Q: The target is a DUF218 domain-containing protein from Hypocreales.

Target sequence: MAPSHLIIVCCHGVWLGGPTLGQDESEWLIADFQRGETPTFVQHIKAGVDALAQNCSGSVLVFSGGPTRKESRISEAAGYKDIAAQNNYWELLQEEDINNAVLLEERALDSYHNVLFSLTLFYSHFKRWPAHITIVSHGFKKERLVDGHCAAIGFPLGRATFIGIDPPGMAASSKDQDKEEAMKGSALAMGEWKDDPHGREESLAGKRAKRNPWSVWQGVFPSEDDDRGGLVIKMENGSEVIDEEAARPW

Starting minibinder sequence: MRERRERLFRKFLRAFERDPGDDNAFYYLRQAAQLYPELRDEILDELIRVAEASDPDTYAAAKLFFRR

In silico complex, binder last:
């Protein structure tokens, strides 16, 4: 039976391995503003595994994030899956489910592409579009991911579920001064996405380019297959992008 | 379809063999192993072989895809 539910765990950093299985930030390549967040990354991983376990035959779990650090070829997605694997998927999955229903999306360089590239990976693998998506990320990114990215991509919001888990000090009632600056940066990023919903303008496209030290291909689909499932694609400034004016096939 | 997938696999494998620093080839091969179940084992075996001969970071990254 082909799955109809796509679970997207949006990755936030590159895990290099280590005995704490991702709890200690010394095991990661992360930005300074992400200090203290790595236990939350592990919570996102487990939440994705929990969601898959609720309906293994109907769902696919995708870890989404490319190799964003020049210091390592390990993608964010591969590191996230490795954390899950070394935790034995918290005893929630059988080997067959892992083999059939856990996928890596290793091209995404921002949150918009966490959603878009997971959708096109799902289509490329199953030759159908998901009936429902679940997005797992920081709670404070809900508006960006759902009201911003899903809406811009044209995926119906009534078919999207969001699972948000915030790092300590990032909740709305927090008084953590170190995280106040991170929340200001998040608000500025949200403003950029409101002005540029598909991330095609210089600021957001430039940020993606800086996150692509390994020159991972950024076309809409993961391969050069002819079958795009009815999703209309155009070229803009030498880059493959979705045609936002065309009807969506999902 | 299988023939096209096999030609693309061999094209990128040769590119990766000539230059293990060819990032496009490396990531294409990882993705192809996931997308082309009929070629998966062969792609993974060849990817690991070339990566192991190149450098420890590439080898480590190549192996992560294959864990359960």
């Amino acid at each position: 039976m082909a799955p109809s539910h796509l679970i997207i765990v949006c990755c936030h950093g590159v895990w290099l391995g280590g005995p704490t299985l991702g709890q200690d930030e010394s095991e990661w390549l992360i930005a300074d503003f992400q200090r203290g967040e790595t236990p939350t990354f592990v919570q996102h991983i487990k939440a994705g595994v929990d969601a898959l376990a609720q309906n293994c035959s109907g769902s696919v779990l995708v870890f989404s994030g490319g190799p964003t650090r020049k210091e390592s070829r390990i993608s964010e997605a591969a590191g996230y899956k490795d954390i899950a694997a070394q935790n034995n998927y918290w005893e929630l999955l059988q080997e067959e489910d892992i083999n059939n229903a856990v996928l890596l999306e290793e091209r995404a360089l921002d949150s918009y592409h966490n959603v878009l590239f997971s959708l096109t990976l799902f289509y490329s693998h199953f030759k159908r579009w998901p009936a429902h998506i679940t997005i797992v990320s920081h709670g404070f990114k809900k508006e960006r991911l759902v009201d911003g990215h899903c809406a811009a991509i044209g995926f119906p919001l009534g078919r999207a579920t969001f699972i948000g888990i915030d790092p300590p000090g990032m909740a709305a009632s927090s008084k953590d001064q170190d995280k106040e600056e991170a929340m200001k940066g998040s608000a500025l990023a949200m403003g950029e996405w409101k002005d540029d919903p598909h991330g095609r303008e210089e600021s957001l496209a430039g940020k993606r380019a800086k996150r692509n030290p390994w020159s991972v291909w950024q076309g809409v689909f993961p391969s050069e297959d002819d079958d795009r499932g009815g999703l209309v694609i155009k070229m803009e400034n030498g880059s493959e992008v979705i045609d936002e004016e065309a009807a969506r096939p999902w | 379809m299988r023939e096209r997938r096999e030609r693309l696999f061999r094209k990128f494998l040769r590119a990766f063999e000539r230059d293990p620093g060819d990032d496009n080839a490396f990531y294409y091969l990882r993705q192809a192993a996931q997308l082309y179940p009929e070629l998966r084992d062969e792609i993974l075996d060849e990817l690991i072989r070339v990566a192991e001969a190149s450098d420890p970071d590439t080898y480590a990254a190549a192996k992560l895809f294959f864990r359960r």

A: Every structure and outcome here is a computed prediction, with no binding measurements behind it.

Q: Would R30N make this binder worse at binding the target, or better?

A: Worse, by prediction. In the starting design, which serves as the parent until something improves on it, Arg30 on the binder's helix 2 forms a salt bridge with the target's Glu106. With asparagine, the binder has no reliable placement. A short, neutral side chain probably cannot replace that charge pairing.

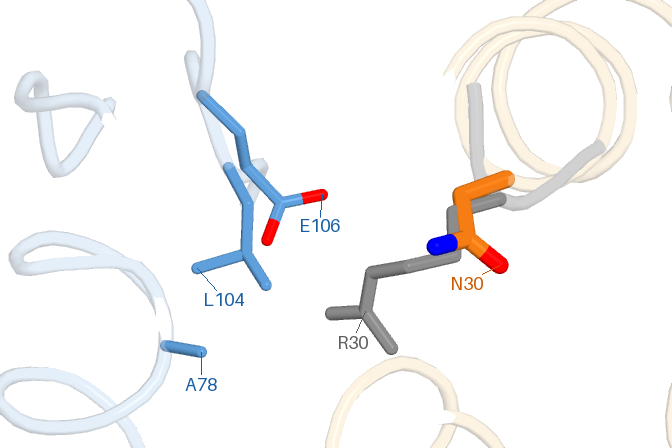
R30N near target Ala78, Leu104 and Glu106, with the old side chain gray, the new one orange and target residues blue. Dashes in these pictures mark polar contacts in a single prediction; the text follows the consensus of the predictions, so the two can differ.

Q: Does L8K improve the binder's affinity for the target?

A: No, predicted affinity is steady, so the parent stays. The binder's Leu8, on helix 1, only grazes the target's Glu224, whereas lysine forms a salt bridge with it. Such a pair may gain little when water already accommodates both charges.

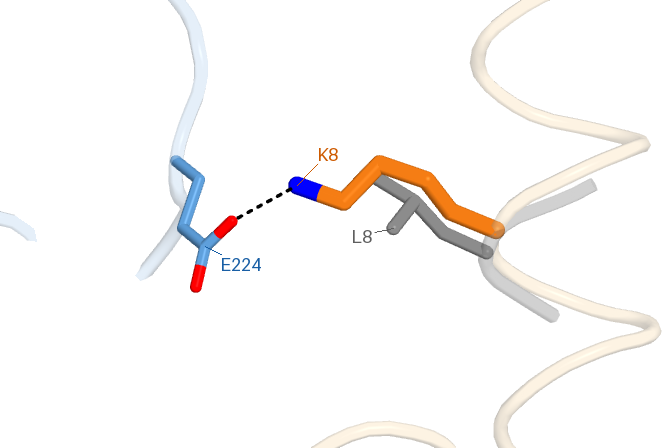
L8K beside target Glu224.

Q: Would F16L leave the design binding any differently from the parent?

A: Yes, far more weakly in the prediction. Phe16, on the binder's helix 1, has no consistent contact with the target, yet the leucine version cannot be placed with confidence. The contacts do not explain this; the ring may support the binder's own fold.

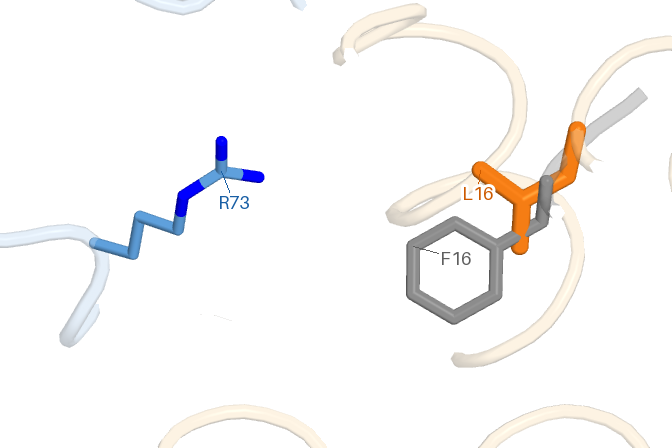
F16L, shown with target Arg73.

Q: What would you expect Y27F to do to binding strength, if anything?

A: Probably weaken it. Tyr27, on the binder's helix 2, rests against the target's Pro67 and Val216 and hydrogen-bonds to the backbone of its Arg73. Phenylalanine keeps the packing but lacks the hydroxyl for that bond, which likely accounts for the predicted loss.

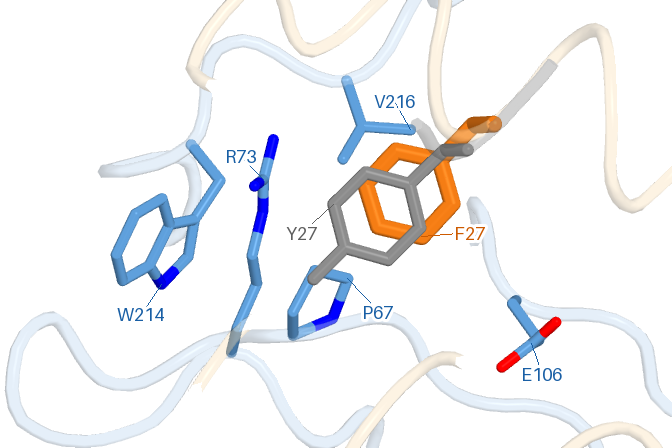
Y27F among target Pro67, Arg73 and Val216.

Q: Would P20G make binding worse or better?

A: Worse, as modelled. Pro20 sits in a binder loop, where its backbone hydrogen-bonds to the target's Arg73. With glycine, no dependable bound arrangement emerges. Proline restricts the backbone and glycine frees it, so the loop may lose a useful shape.

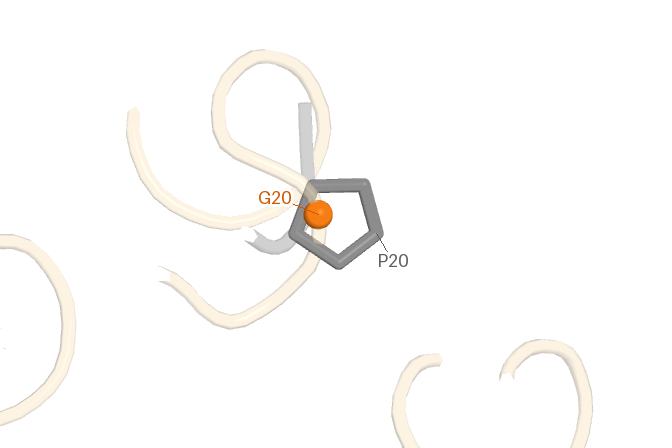
P20G, with the variant laid onto the parent's pose and no target residue near enough to draw.

Q: Can you tell me whether Y28M improves affinity?

A: Yes, predicted affinity improves, and this design becomes the parent. Tyr28, on the binder's helix 2, makes no lasting target contact, while methionine settles against the target's Trp217. Its flexible, sulfur-containing chain plausibly adapts to the aromatic surface better than a rigid ring does.

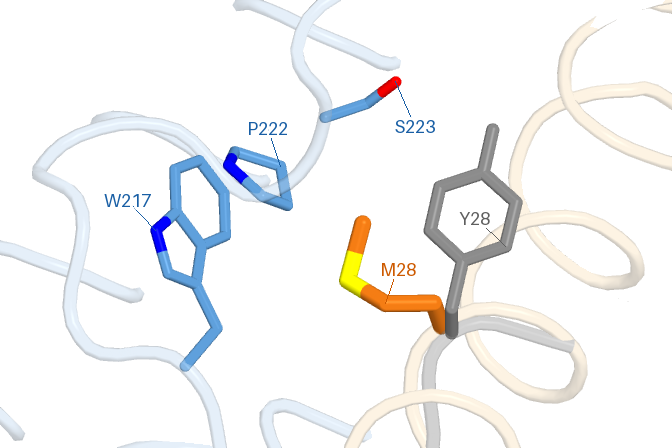
Y28M near target Trp217, Pro222 and Ser223.

Q: Does M1H leave binding any different from that of the new parent?

A: No, the prediction is essentially the same, and the change is not kept. Neither residue engages the target steadily from the binder's first position. Elsewhere, binder Leu64 loses its contact with target Ala78, at no evident cost.

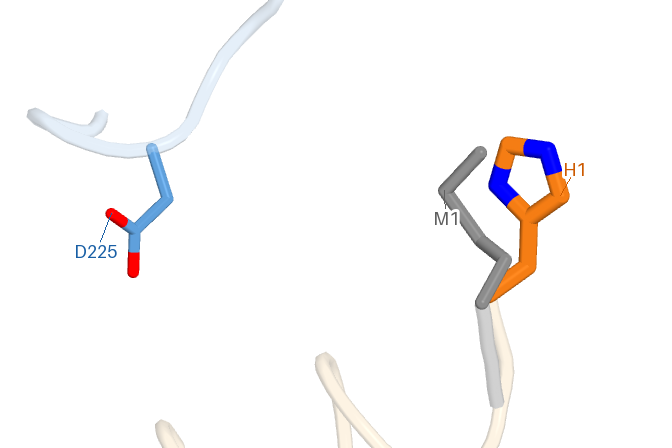
M1H, shown with target Asp225.

Q: What should Q34N do to the strength of binding?

A: Probably weaken it a great deal. Gln34, on the binder's helix 2, lies against target Leu103, hydrogen-bonds to the backbone of target Leu104, and bonds through its own backbone to target His125. Asparagine retains both bonds but loses the packing, and binder Phe26 also parts from target Arg73. Glutamine's extra carbon seems to matter for a close fit.

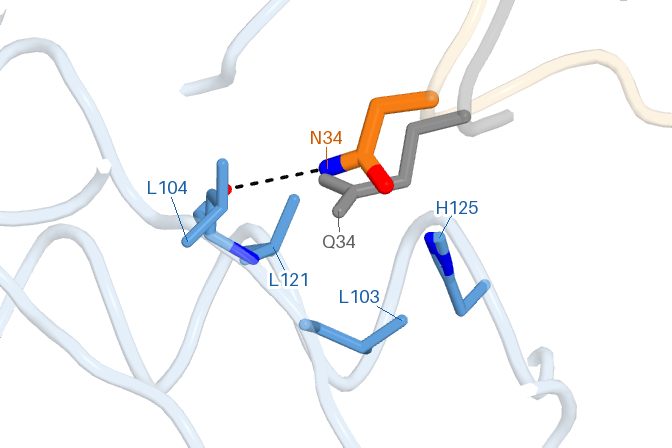
Q34N beside target Leu103, Leu104 and His125.

Q: Would the binder be worse or better with M28L?

A: Far worse, by prediction. The binder's Met28 leans on the target's Trp217; leucine gives that up and merely brushes the target's Pro222. Binder Leu64 also leaves target Ala78. Being hydrophobic is apparently insufficient here: comparison with both leucine and tyrosine suggests that a slender, unbranched chain fits best.

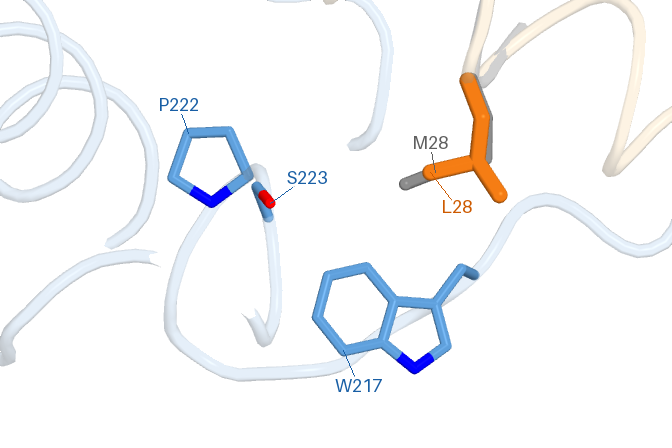
M28L near target Trp217 and Pro222.

Q: Do Y27F and L35I together improve affinity?

A: No, computed affinity drops sharply. At binder position 27, phenylalanine loses the bond to target Arg73 and the packing with target Glu106. Farther along helix 2, the binder's Leu35 touches target Ser124, His125 and Pro222, and isoleucine loses His125. Binder Ala61 also leaves target Arg73, while binder Arg5 nears the like-charged target Lys127. Y27F is unfavorable alone in the starting design, but the share due to L35I is unknown.

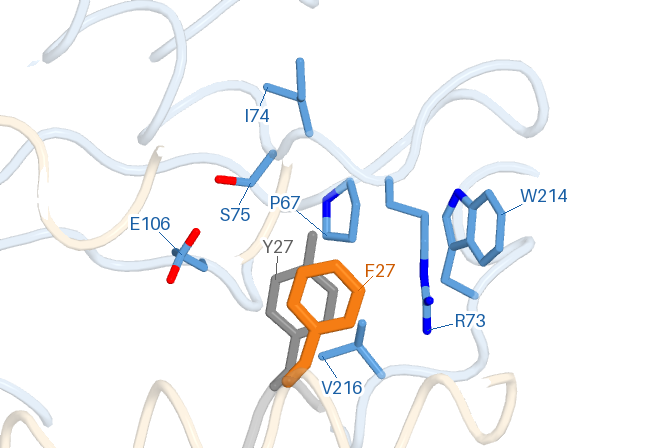
Y27F from the paired changes, among target Pro67, Arg73, Glu106 and Val216.

Q: Would a design with Y27D and D57T bind any differently from the parent?

A: Yes, much more weakly, as modelled, and with no trustworthy placement. In the parent, Tyr27 fits against target Pro67, Glu106 and Val216, while Asp57 on helix 4 only skims target Arg73. Aspartate at 27 would remove the ring and put a negative charge near the target's Glu106, a plausible cause, although the two changes are not separated.

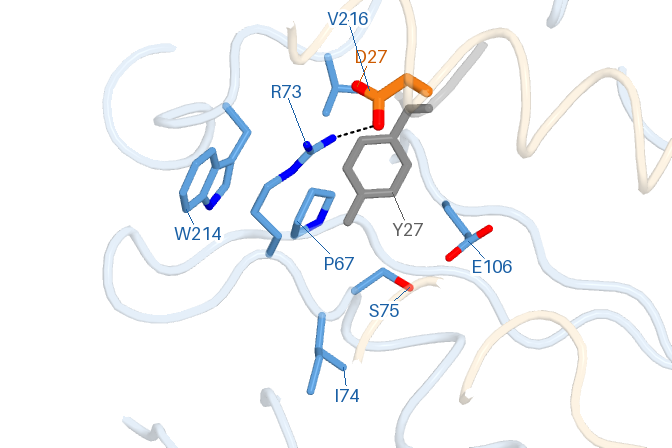
Y27D among target Pro67, Arg73, Glu106 and Val216.

Q: What would you expect from D23G, if anything?

A: Probably much stronger binding, and this design becomes the parent, with Met28 retained. Asp23, early in the binder's helix 2, forms a salt bridge with target Arg73 and touches target Trp214; glycine hardly reaches either. However, binder Asn24 gains a backbone-to-backbone hydrogen bond with Trp214, and binder Tyr27 now packs against target Ser75 and bonds to its backbone. Removing the side chain may let the helix seat more closely, outweighing even the lost bonds from binder Thr58 and Arg68 to target Arg73 and Tyr89, respectively.

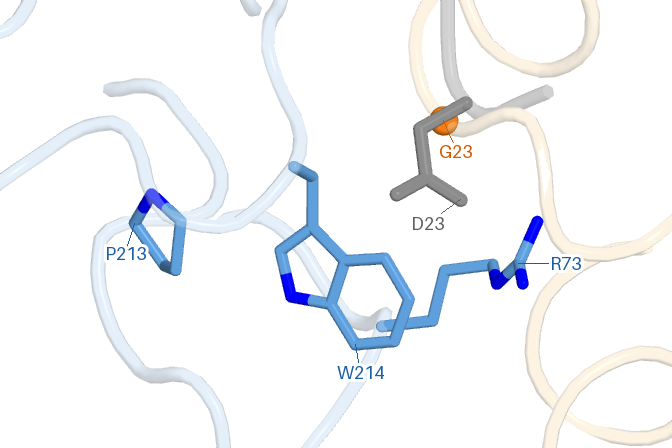
D23G beside target Arg73, Pro213 and Trp214.

Q: Would F26N make this parent worse at binding, or better?

A: Far worse, in the prediction. Phe26, on the binder's helix 2, lies against the target's Arg73, and aromatic rings are good partners for arginine's flat, charged end. Asparagine holds no steady contact. Hydrogen bonds from binder Pro20, Asn24 and Tyr27 also disappear, and those gained by binder Thr58 and Arg67 evidently do not compensate.

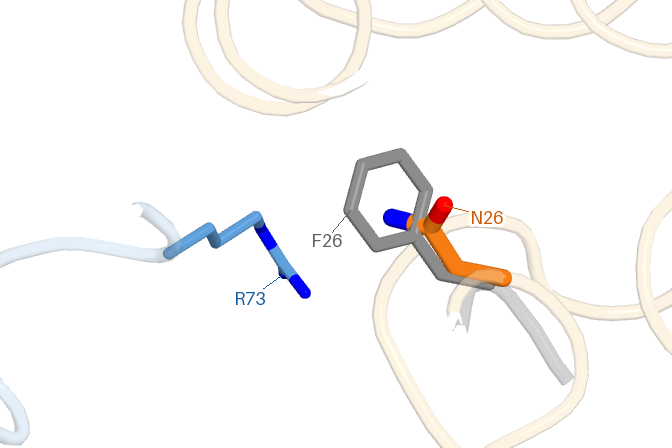
F26N beside target Arg73.

Q: Does N24Y raise affinity?

A: No, predicted affinity holds level, and the binder keeps Asn24. At this helix 2 position, both residues make the backbone bond with target Trp214 and pack against target Trp217, which may explain the tolerance. The bond to Trp217's backbone goes, as does that from binder Gln34 to target His125, while binder Gly21 gains one to target Arg73.

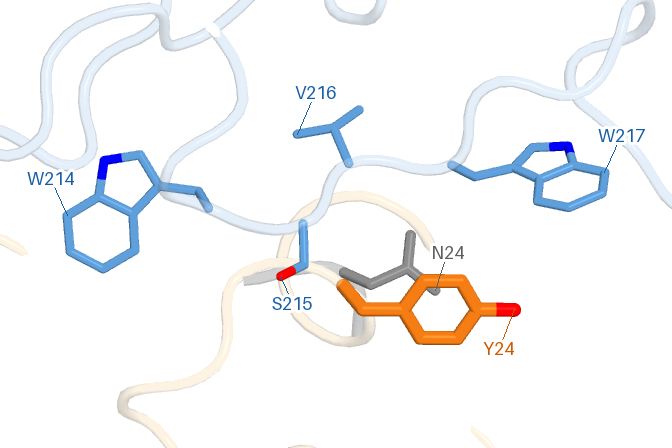
N24Y alongside target Trp214, Val216 and Trp217.

Q: Would R4K make any difference to binding?

A: No, essentially none is predicted, so the parent stands. Arg4, on the binder's helix 1, has only a glancing contact with target Asp225. Lysine is similarly loose beside target Glu224, Asp225 and Asp226. Either keeps a positive charge near this acidic stretch.

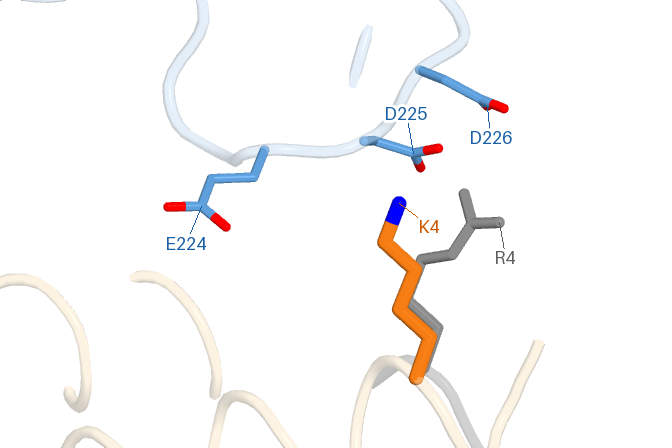
R4K near target Glu224, Asp225 and Asp226.

Q: What are G23Y and R68N together likely to do to binding?

A: Probably weaken it greatly. Tyrosine at binder position 23 packs against target Arg73 and Trp214, but binder Asn24 loses its backbone bond to Trp214, and binder Ala61 its contact with Arg73. At the binder's tail, Arg68 grazes target Ala85 and asparagine grazes target Lys81. Bulk at 23 may prevent close seating, as suspected for aspartate, though neither change can be blamed alone.

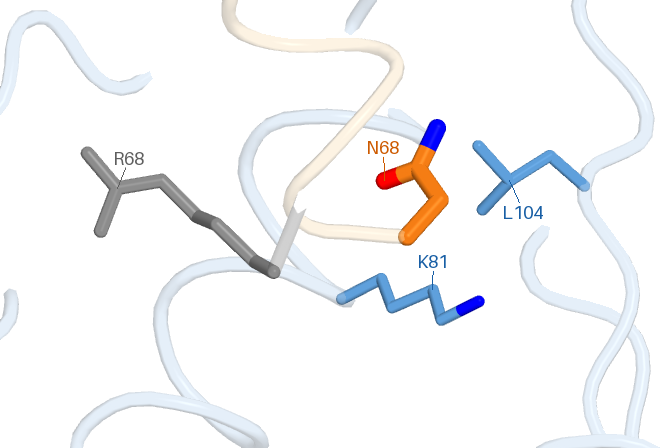
R68N with target Lys81 and Leu104, the parent binder laid onto the new pose.

Q: Would A60R with F66R make binding worse or better?

A: Better, by prediction, and both changes are kept. Both lie on the binder's helix 4, where neither Ala60 nor Phe66 contacts the target steadily. Arg60 reaches the backbone of target Leu16 with a hydrogen bond, while Arg66 remains unengaged. Binder Arg4 also gains a bond to the backbone of target Glu224, and binder Tyr27 gains packing against target Arg73. Arginine's reach at 60 is a plausible contributor, but the credit belongs to the pair.

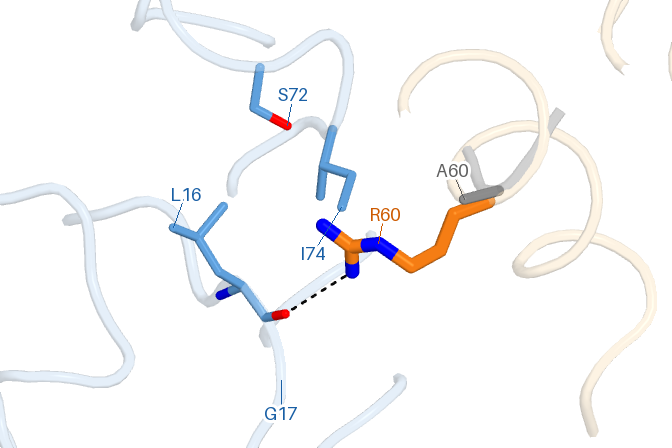
A60R near target Leu16, Gly17, Ser72 and Ile74.

Q: Which design is best overall?

A: The one carrying D23G, Y28M, A60R and F66R. It is predicted to bind far better than the start, and its interface is modelled with confidence.

Its sequence: MRERRERLFRKFLRAFERDPGDGNAFYMLRQAAQLYPELRDEILDELIRVAEASDPDTYRAAKLFRRR

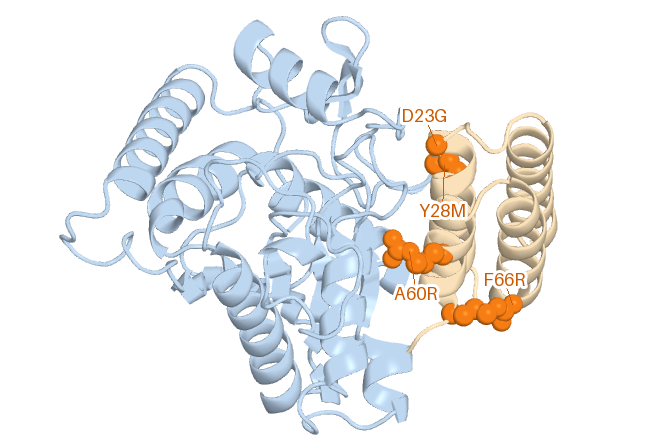
The whole final complex, with the target pale blue, the binder pale orange and side chains that differ from the start as orange spheres.

Q: What does this target want from a binder?

A: The predictions favor an interface carried by the binder's helix 2. Around the target's Arg73, they favor an aromatic ring at binder position 26 and tyrosine at 27, whose hydroxyl can bond to the target backbone. They prefer glycine at 23, apparently for close approach, and flexible methionine at 28 against target Trp217. Position 30 suits a long, positive side chain facing target Glu106, and 34 suits glutamine, which reaches both Leu103 and Leu104 of the target.

In the best design, binder Leu35 adds packing beside target His125 and Pro222, while helix 4 supplies nonpolar contacts through Ala61, Leu64 and Phe65. Arginines at binder positions 60 and 66 are favored together. The binder's Phe16 and Pro20 are worth retaining, perhaps for its shape, whereas positions 1, 4, 8 and 24 tolerate the substitutions tried.

The predictions argue against shortening binder residue 30 or 34, removing the ring at 26 or the hydroxyl at 27, placing leucine at 28, and probably adding bulk at 23. They also caution against valuing a salt bridge for its own sake: adding one at 8 changes little, and the design that gives one up at 23 fares far better.